A binder for this site on the alanine racemase N-terminal domain-containing protein from Limosilactobacillus reuteri faces a mixed chemical problem. It must satisfy the polar backbone of a strand while fitting among hydrophobic and charged side chains from the surrounding helices and loops. Our starting minibinder has 64 residues and lays its own strands against the site, with a helix alongside. All structures and binding effects here are computed, and none is measured.

Target sequence: MDKKHGELPADINWYMIGHLQRNKVKYIANYVTMIQSVDSLKLMNTIEKEGKKHDRIIPILIEVNVGEEESKFGVKPTLQDCMELAEASLQLPHVKLRGLMTSAPYYDDPEKTRPIFRRLRELRDKMNKQNDQLKLDVLSMGMTHDYEIAVEEGSTCVRVGTAIFCPRDYSNRQY

Starting binder: GKNKIYFEGYLVTVRAKKLSIAELREIEDVLERAVENGEKDLKAALSQFKGYEFEIQKIYIEVQ

Here is the predicted structure of the unmutated complex.
Amino acid sequence: MDKKHGELPADINWYMIGHLQRNKVKYIANYVTMIQSVDSLKLMNTIEKEGKKHDRIIPILIEVNVGEEESKFGVKPTLQDCMELAEASLQLPHVKLRGLMTSAPYYDDPEKTRPIFRRLRELRDKMNKQNDQLKLDVLSMGMTHDYEIAVEEGSTCVRVGTAIFCPRDYSNRQY
Amino acid sequence: GKNKIYFEGYLVTVRAKKLSIAELREIEDVLERAVENGEKDLKAALSQFKGYEFEIQKIYIEVQ
């Protein structure tokens, strides 16, 4: 298979796929490694319910809207809003909060993402100082275009995507 | 209705206690080559990276 020459920007794909709807939790609860898009108590309670059904502690990350864009998911990037969800997670036996996640906007110059990633790391560190039961050890930040910056700022989890050509409309073929 | 055109791809979440930029570049190269060989080869190809955890999601992107 020939690789495509970039018909779709990678940032478009990731916006549409990263968010987990509450009604989809039941389909993945028995095998998902980590749910990284938790931005509400309502979603967290749904994850708890499904974890209980499968006798499983489900690892989660709180998604934080560091850029504060109106069209983005995530909690506000304040210590107060993040701590509210984090402390609620401590009351949920089938949920284990492991850290924070953010998605940066696409920039032609990926260095523009550095303040966003730094802010997420600093927020995680403040949360750990405020409640030492949290012990948050995951920073999920950085994608194909900007993960080098994210790693420099302390990322432990990145998202890399591949795009392949689309065969006509009705089949996906191996070569 | 209209014909829909879809792109196929994978979103791979890569987690480790300590990420290495050099290894992430290698992971990207392995992913690109493995995509041509299907999902089975993708998982096997990634197993060579010790200390890394991967979650693989197949994605479909509608265009037009």

Every substitution is in the binder, and each variant is compared with the parent, meaning the best design so far.

## Variant 1: Tyr60 to Arg

Tyr60, in the binder's third strand, has no consistent contact with the target. Changing it to Arg is classed as affinity-enhancing in the prediction, so this variant becomes the parent. The arginine finds no stable partner either, leaving the gain unexplained by contacts.

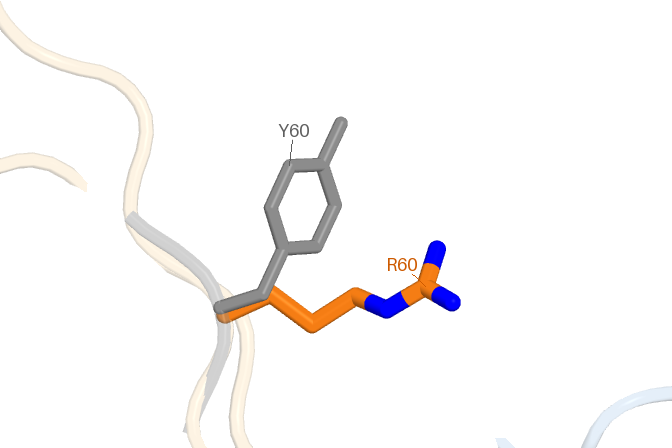
Tyr60 to Arg, with the old side chain gray and the new one orange; target residues, blue in these close-ups, are too distant to appear here. These views use one predicted model apiece and draw its polar contacts as dashes; the text follows the consensus of the predictions, so the two can differ.

## Variant 2: Glu55 to Asp

Glu55, also in the third strand, grazes the target's Val32 and Met34. Provided Asp takes its place, the binder's modelled grip stays about the same, and the parent is kept. The shorter acid loses those faint contacts, which probably contribute little.

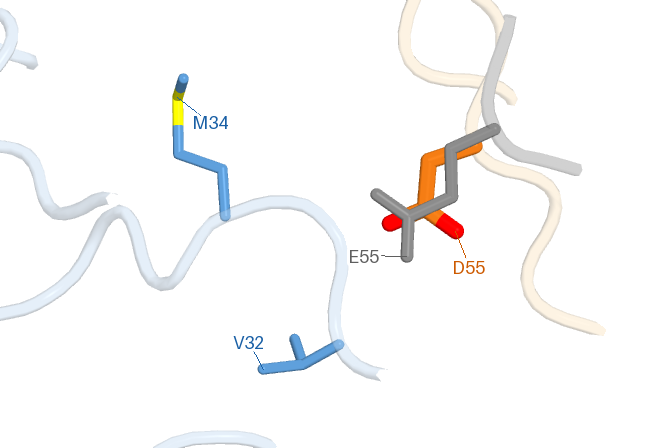
Glu55 to Asp, with target Val32 and Met34.

## Variant 3: Tyr10 to Val, Arg25 to Met

Tyr10, in the second strand, lies against target Thr162 and shares a backbone hydrogen bond with it. Arg25, in the helix, hydrogen-bonds to target Tyr147 through a backbone group and forms a salt bridge with Glu148. With Val and Met at these positions, predicted binding shows a loss relative to the parent.

Val10 keeps the backbone bond without the packing, while neutral Met25 only brushes arginine's former partners. A new salt bridge from binder Glu8 to target Arg168 evidently does not compensate. Either substitution could be responsible.

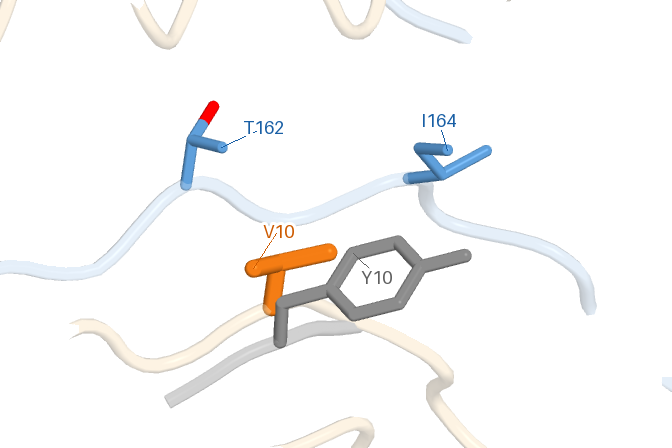
Tyr10 to Val, with target Thr162 and Ile164.

## Variant 4: Tyr10 to Gln

Here only Tyr10 changes, the residue that meets target Thr162 with both backbone and ring. Should it become Gln, recognition of the target is expected to deteriorate sharply. The complex cannot be placed reliably, so there are no new contacts to interpret. Tyr and Val both favor strands and offer nonpolar surface, and flexible, polar Gln may support this strand less well.

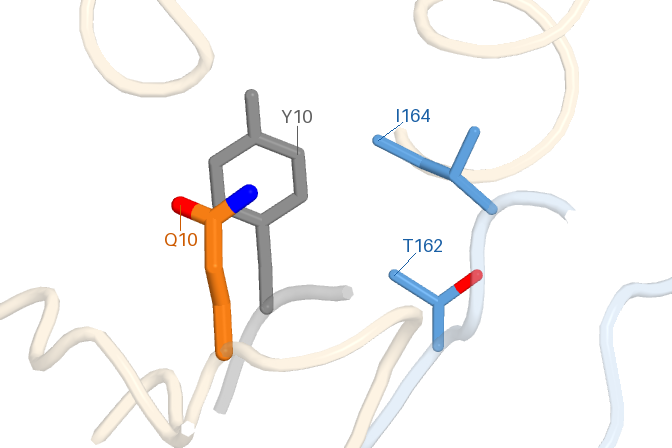
Tyr10 to Gln, overlaid on the parent's pose, with target Thr162 and Ile164.

## Variant 5: Glu36 to Arg

Glu36, in the binder's helix, makes glancing contact with target His5. The computed verdict on Arg here is affinity-neutral, and the parent stays. Arginine rests more fully against His5, but this spot seems to care little about the sign of the charge.

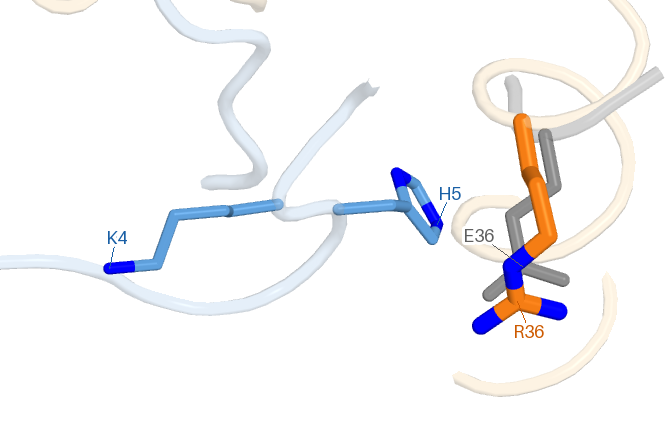
Glu36 to Arg, with target Lys4 and His5.

## Variant 6: Lys4 to Glu, Leu24 to Ala

Lys4, in the first strand, skims target Arg168 and Asp169, while Leu24 in the helix nestles against target Tyr147 and Val158. With both substitutions present, the predicted hold loosens greatly. Glu4 has no lasting contact, and Ala24 reaches Tyr147 but not Val158. Lost hydrophobic filling is a plausible cause, though this pair cannot separate it from the charge reversal.

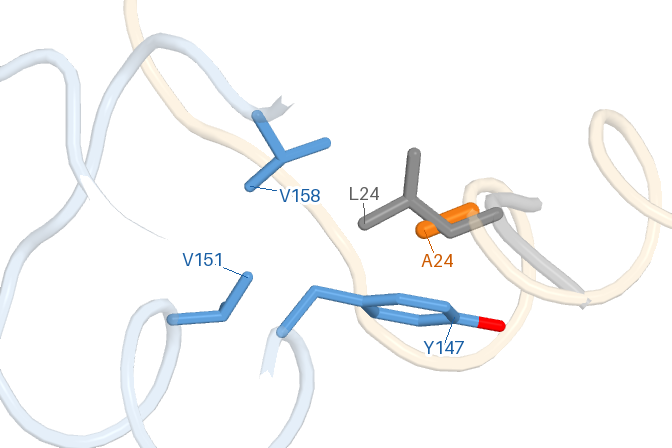
Leu24 to Ala in the double variant, with target Tyr147, Val151 and Val158.

## Variant 7: Leu24 to Ala

Now Leu24, which spans target Tyr147 and Val158, is shortened on its own. The result for modelled binding is a large loss against the parent. Ala24 again misses Val158, and binder Tyr10 and Glu28 lose packing too. A methyl group probably cannot fill the space between the binder's helix and the target's strand. This substitution suffices to explain the previous result, leaving the effect of Glu4 unknown.

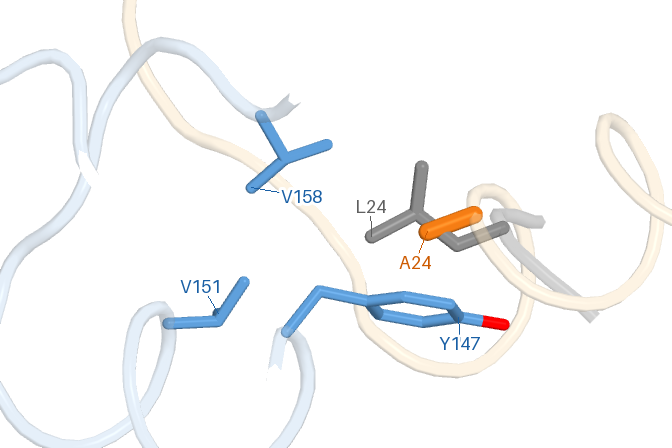
Leu24 to Ala alone, with target Tyr147, Val151 and Val158.

## Variant 8: Arg25 to Val, Val35 to Leu

Arg25 bonds with target Tyr147 and Glu148, and Val35, farther along the helix, leans on target Ile164. Should both substitutions be made, computed recognition deteriorates. Val25 retains only a slight touch on Tyr147, and Leu35 shifts to target Thr162. Both variants that remove Arg25 fare worse, suggesting its salt bridge is useful, but each includes a second substitution.

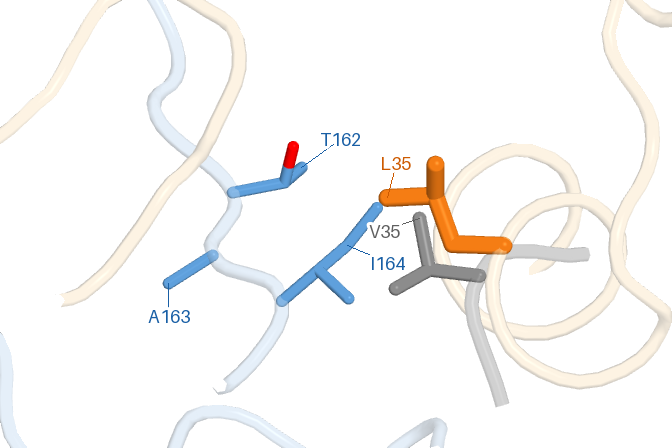
Val35 to Leu, with target Thr162, Ala163 and Ile164.

## Variant 9: Glu8 to Gly, Glu32 to Gln

Glu8, in the first strand, shares a backbone hydrogen bond with target Ile164 and lies against Pro167. Glu32, in the helix, touches and hydrogen-bonds to target His5. The prediction classes this pair as strongly affinity-reducing.

Gly8 loses the backbone bond and just grazes target Ala163 and Ile164, while Gln32 leaves His5. Glycine's flexibility may loosen the strand pairing, although neither substitution is tested alone.

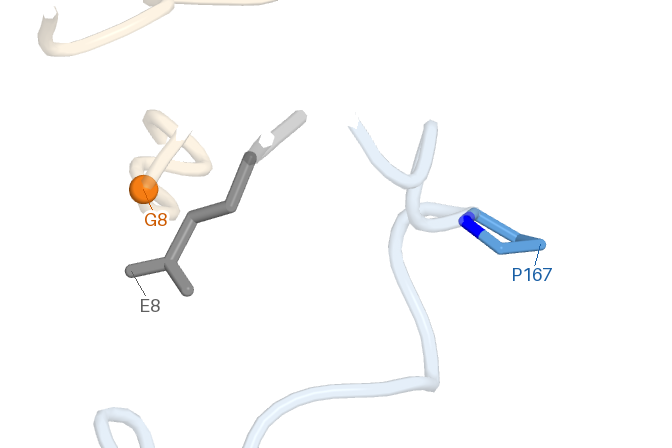
Glu8 to Gly, with target Pro167.

## Variant 10: Glu53 to Lys

Glu53, in the third strand, lightly brushes target Thr33. Provided Lys is present instead, the predicted grip holds about level, so the parent is unchanged. Lysine makes no persistent contact, consistent with a peripheral position that accepts either charge.

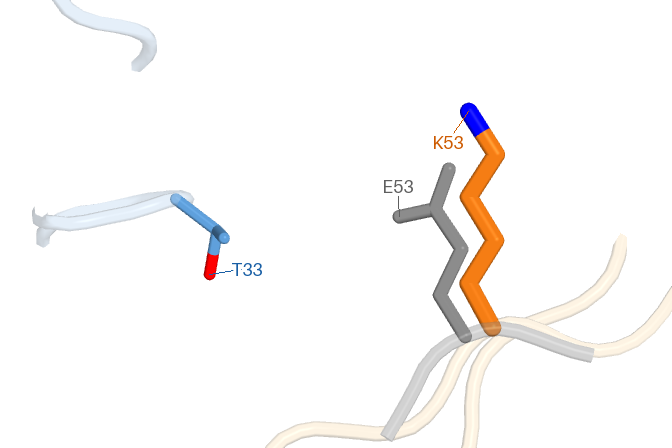
Glu53 to Lys, with target Thr33.

## Variant 11: Leu19 to Thr

Leu19, in the loop before the helix, sits among target Val151, Ser155, Thr156 and Cys157. For the Thr variant, computed binding falls far below the parent's. Threonine still touches Thr156 and gains a hydrogen bond to the Ser155 backbone, but leaves Val151 and Cys157. The new bond is probably poor payment for the nonpolar surface that leucine buries.

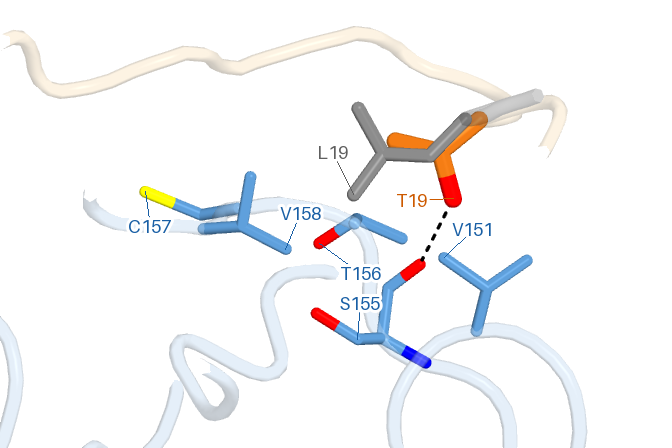
Leu19 to Thr, with target Val151, Ser155, Thr156, Cys157 and Val158.

## Variant 12: Glu28 to Ala

Glu28, in the helix, hydrogen-bonds to target Tyr147 and lies against both that residue and Val160. Should Ala replace it, recognition is predicted to deteriorate severely. Alanine keeps none of these contacts, presumably because it lacks both the reach and the carboxylate that can accept a hydrogen bond from tyrosine's hydroxyl.

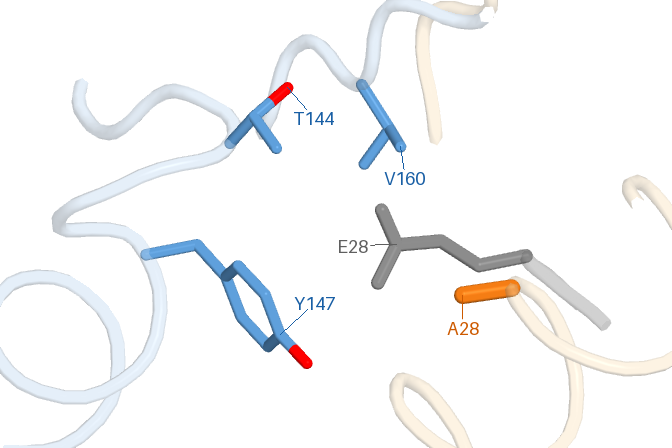
Glu28 to Ala, with target Thr144, Tyr147 and Val160.

## Variant 13: Ile5 to Gly, Val14 to Ile

Ile5, in the first strand, grazes target Cys166. Val14, in the second, shares a backbone hydrogen bond with target Val158. Together the substitutions are classed as affinity-enhancing in the model, and this variant becomes the parent.

Ile14 keeps the bond and fits against target Val158 and Val160, while Gly5 skims target Phe165 through Arg168. Binder Lys4 gains a backbone bond to Arg168, and binder Phe7 reaches Ile164. Isoleucine may fill space better and glycine may let the first strand settle closer, but credit cannot be divided. Binder Tyr10 and Glu28 lose some packing, so those particular contacts seem dispensable.

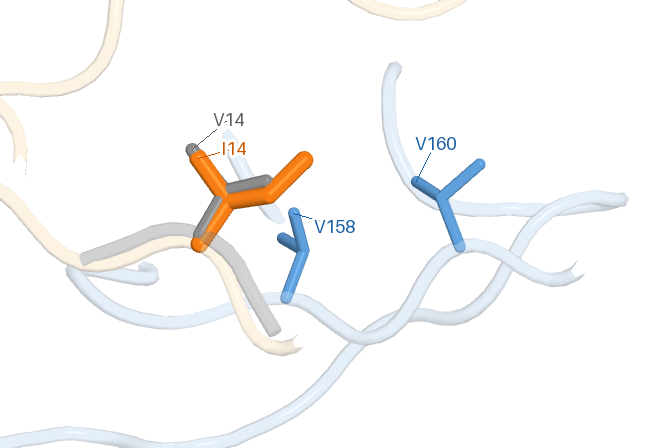
Val14 to Ile, with target Val158 and Val160.

## Variant 14: Glu32 to Met, Glu62 to Ala

In the new parent, Glu32 only brushes target Thr162, and Glu62 in the third strand forms a salt bridge with target Arg168. With Met and Ala in place, the expected hold is about the same, and the parent stays. Met32 still brushes Thr162, and Ala62 loses the bridge. That ion pair may be worth little, unless the other substitution masks its loss.

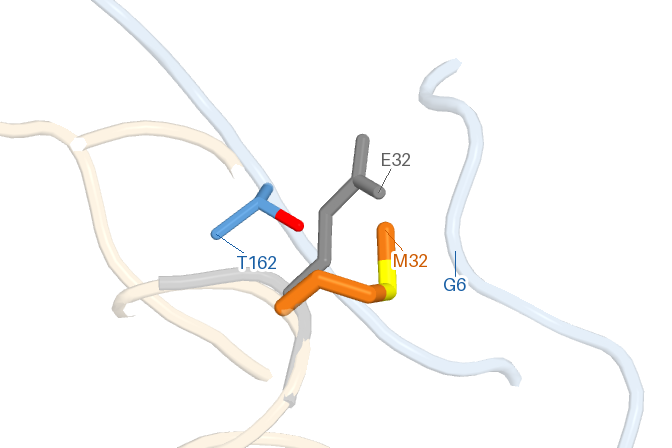
Glu32 to Met, with target Gly6 and Thr162.

## Variant 15: Thr13 to Tyr

Thr13, in the second strand, rests against target Arg159. Predicted binding of the Tyr variant is at parity with the parent, which is retained. The ring keeps Arg159 and reaches target Gln36, while binder Glu36 loses its hydrogen bond to target His5. There appears to be room for bulk here, but no net reward.

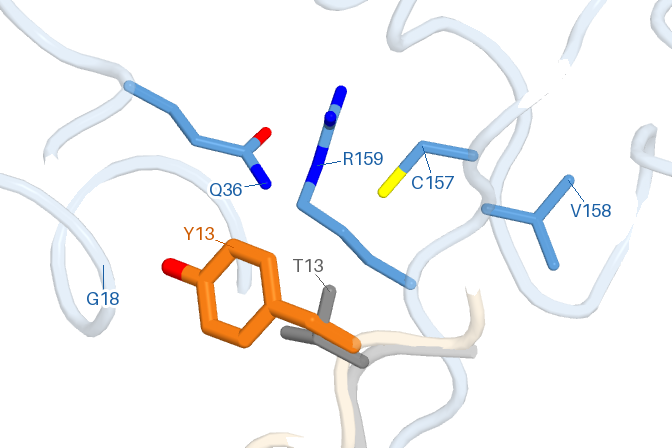
Thr13 to Tyr, with target Gly18, Gln36, Cys157, Val158 and Arg159.

## Variant 16: Asn3 to Tyr, Lys4 to Arg

Asn3, in the binder's opening loop, hydrogen-bonds to target Arg168, as does the backbone of Lys4. Should both be replaced, modelled recognition continues essentially unaltered, and the parent stands. Tyr3 gives up its bond and grazes target Phe165. Arg4 preserves the backbone pairing, which may matter more than either side chain.

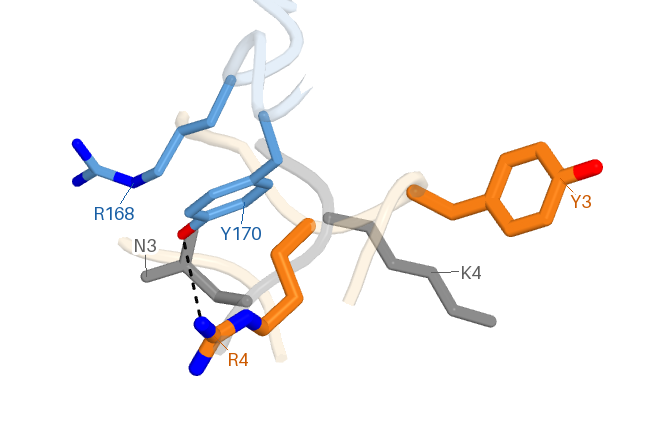
Asn3 to Tyr and Lys4 to Arg, with target Arg168 and Tyr170.

## What the target favors

The best design is variant 13, carrying Ile5 to Gly, Val14 to Ile and Tyr60 to Arg. Its interface is confidently modelled, and it is predicted to bind far better than the start.

Final binder: GKNKGYFEGYLVTIRAKKLSIAELREIEDVLERAVENGEKDLKAALSQFKGYEFEIQKIRIEVQ

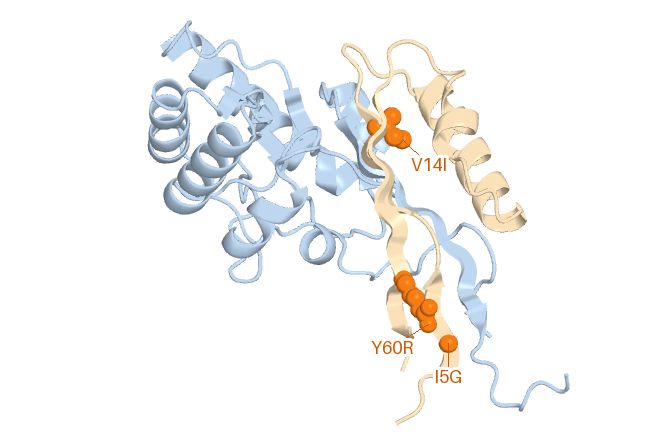
The final complex, with the target pale blue, the binder pale orange and the side chains that differ from the start shown as orange spheres.

The predictions favor extended backbone pairing, with binder residues 4 through 16 using alternate positions to bond to target Arg168, Cys166, Ile164, Thr162, Val160, Val158 and Thr156. Along it, they favor keeping Tyr10 and Glu8, with Ile14 and Gly5 supported as a pair.

Beside that pairing, they favor leucine-sized hydrophobic side chains at binder position 19, near target Val151 and Cys157, and position 24, against target Tyr147 and Val158. Binder Glu28 supplies a long hydrogen-bond acceptor for Tyr147, and Arg25 probably helps by pairing with target Glu148. Arg60 is favored for reasons the contacts do not reveal, while binder positions 13, 36, 53 and 55 tolerate the substitutions tried.

The changes to avoid, by these predictions, are shrinking either leucine, truncating Glu28, putting Gln at position 10 and, less certainly, putting Gly at position 8 or removing the charge at position 25.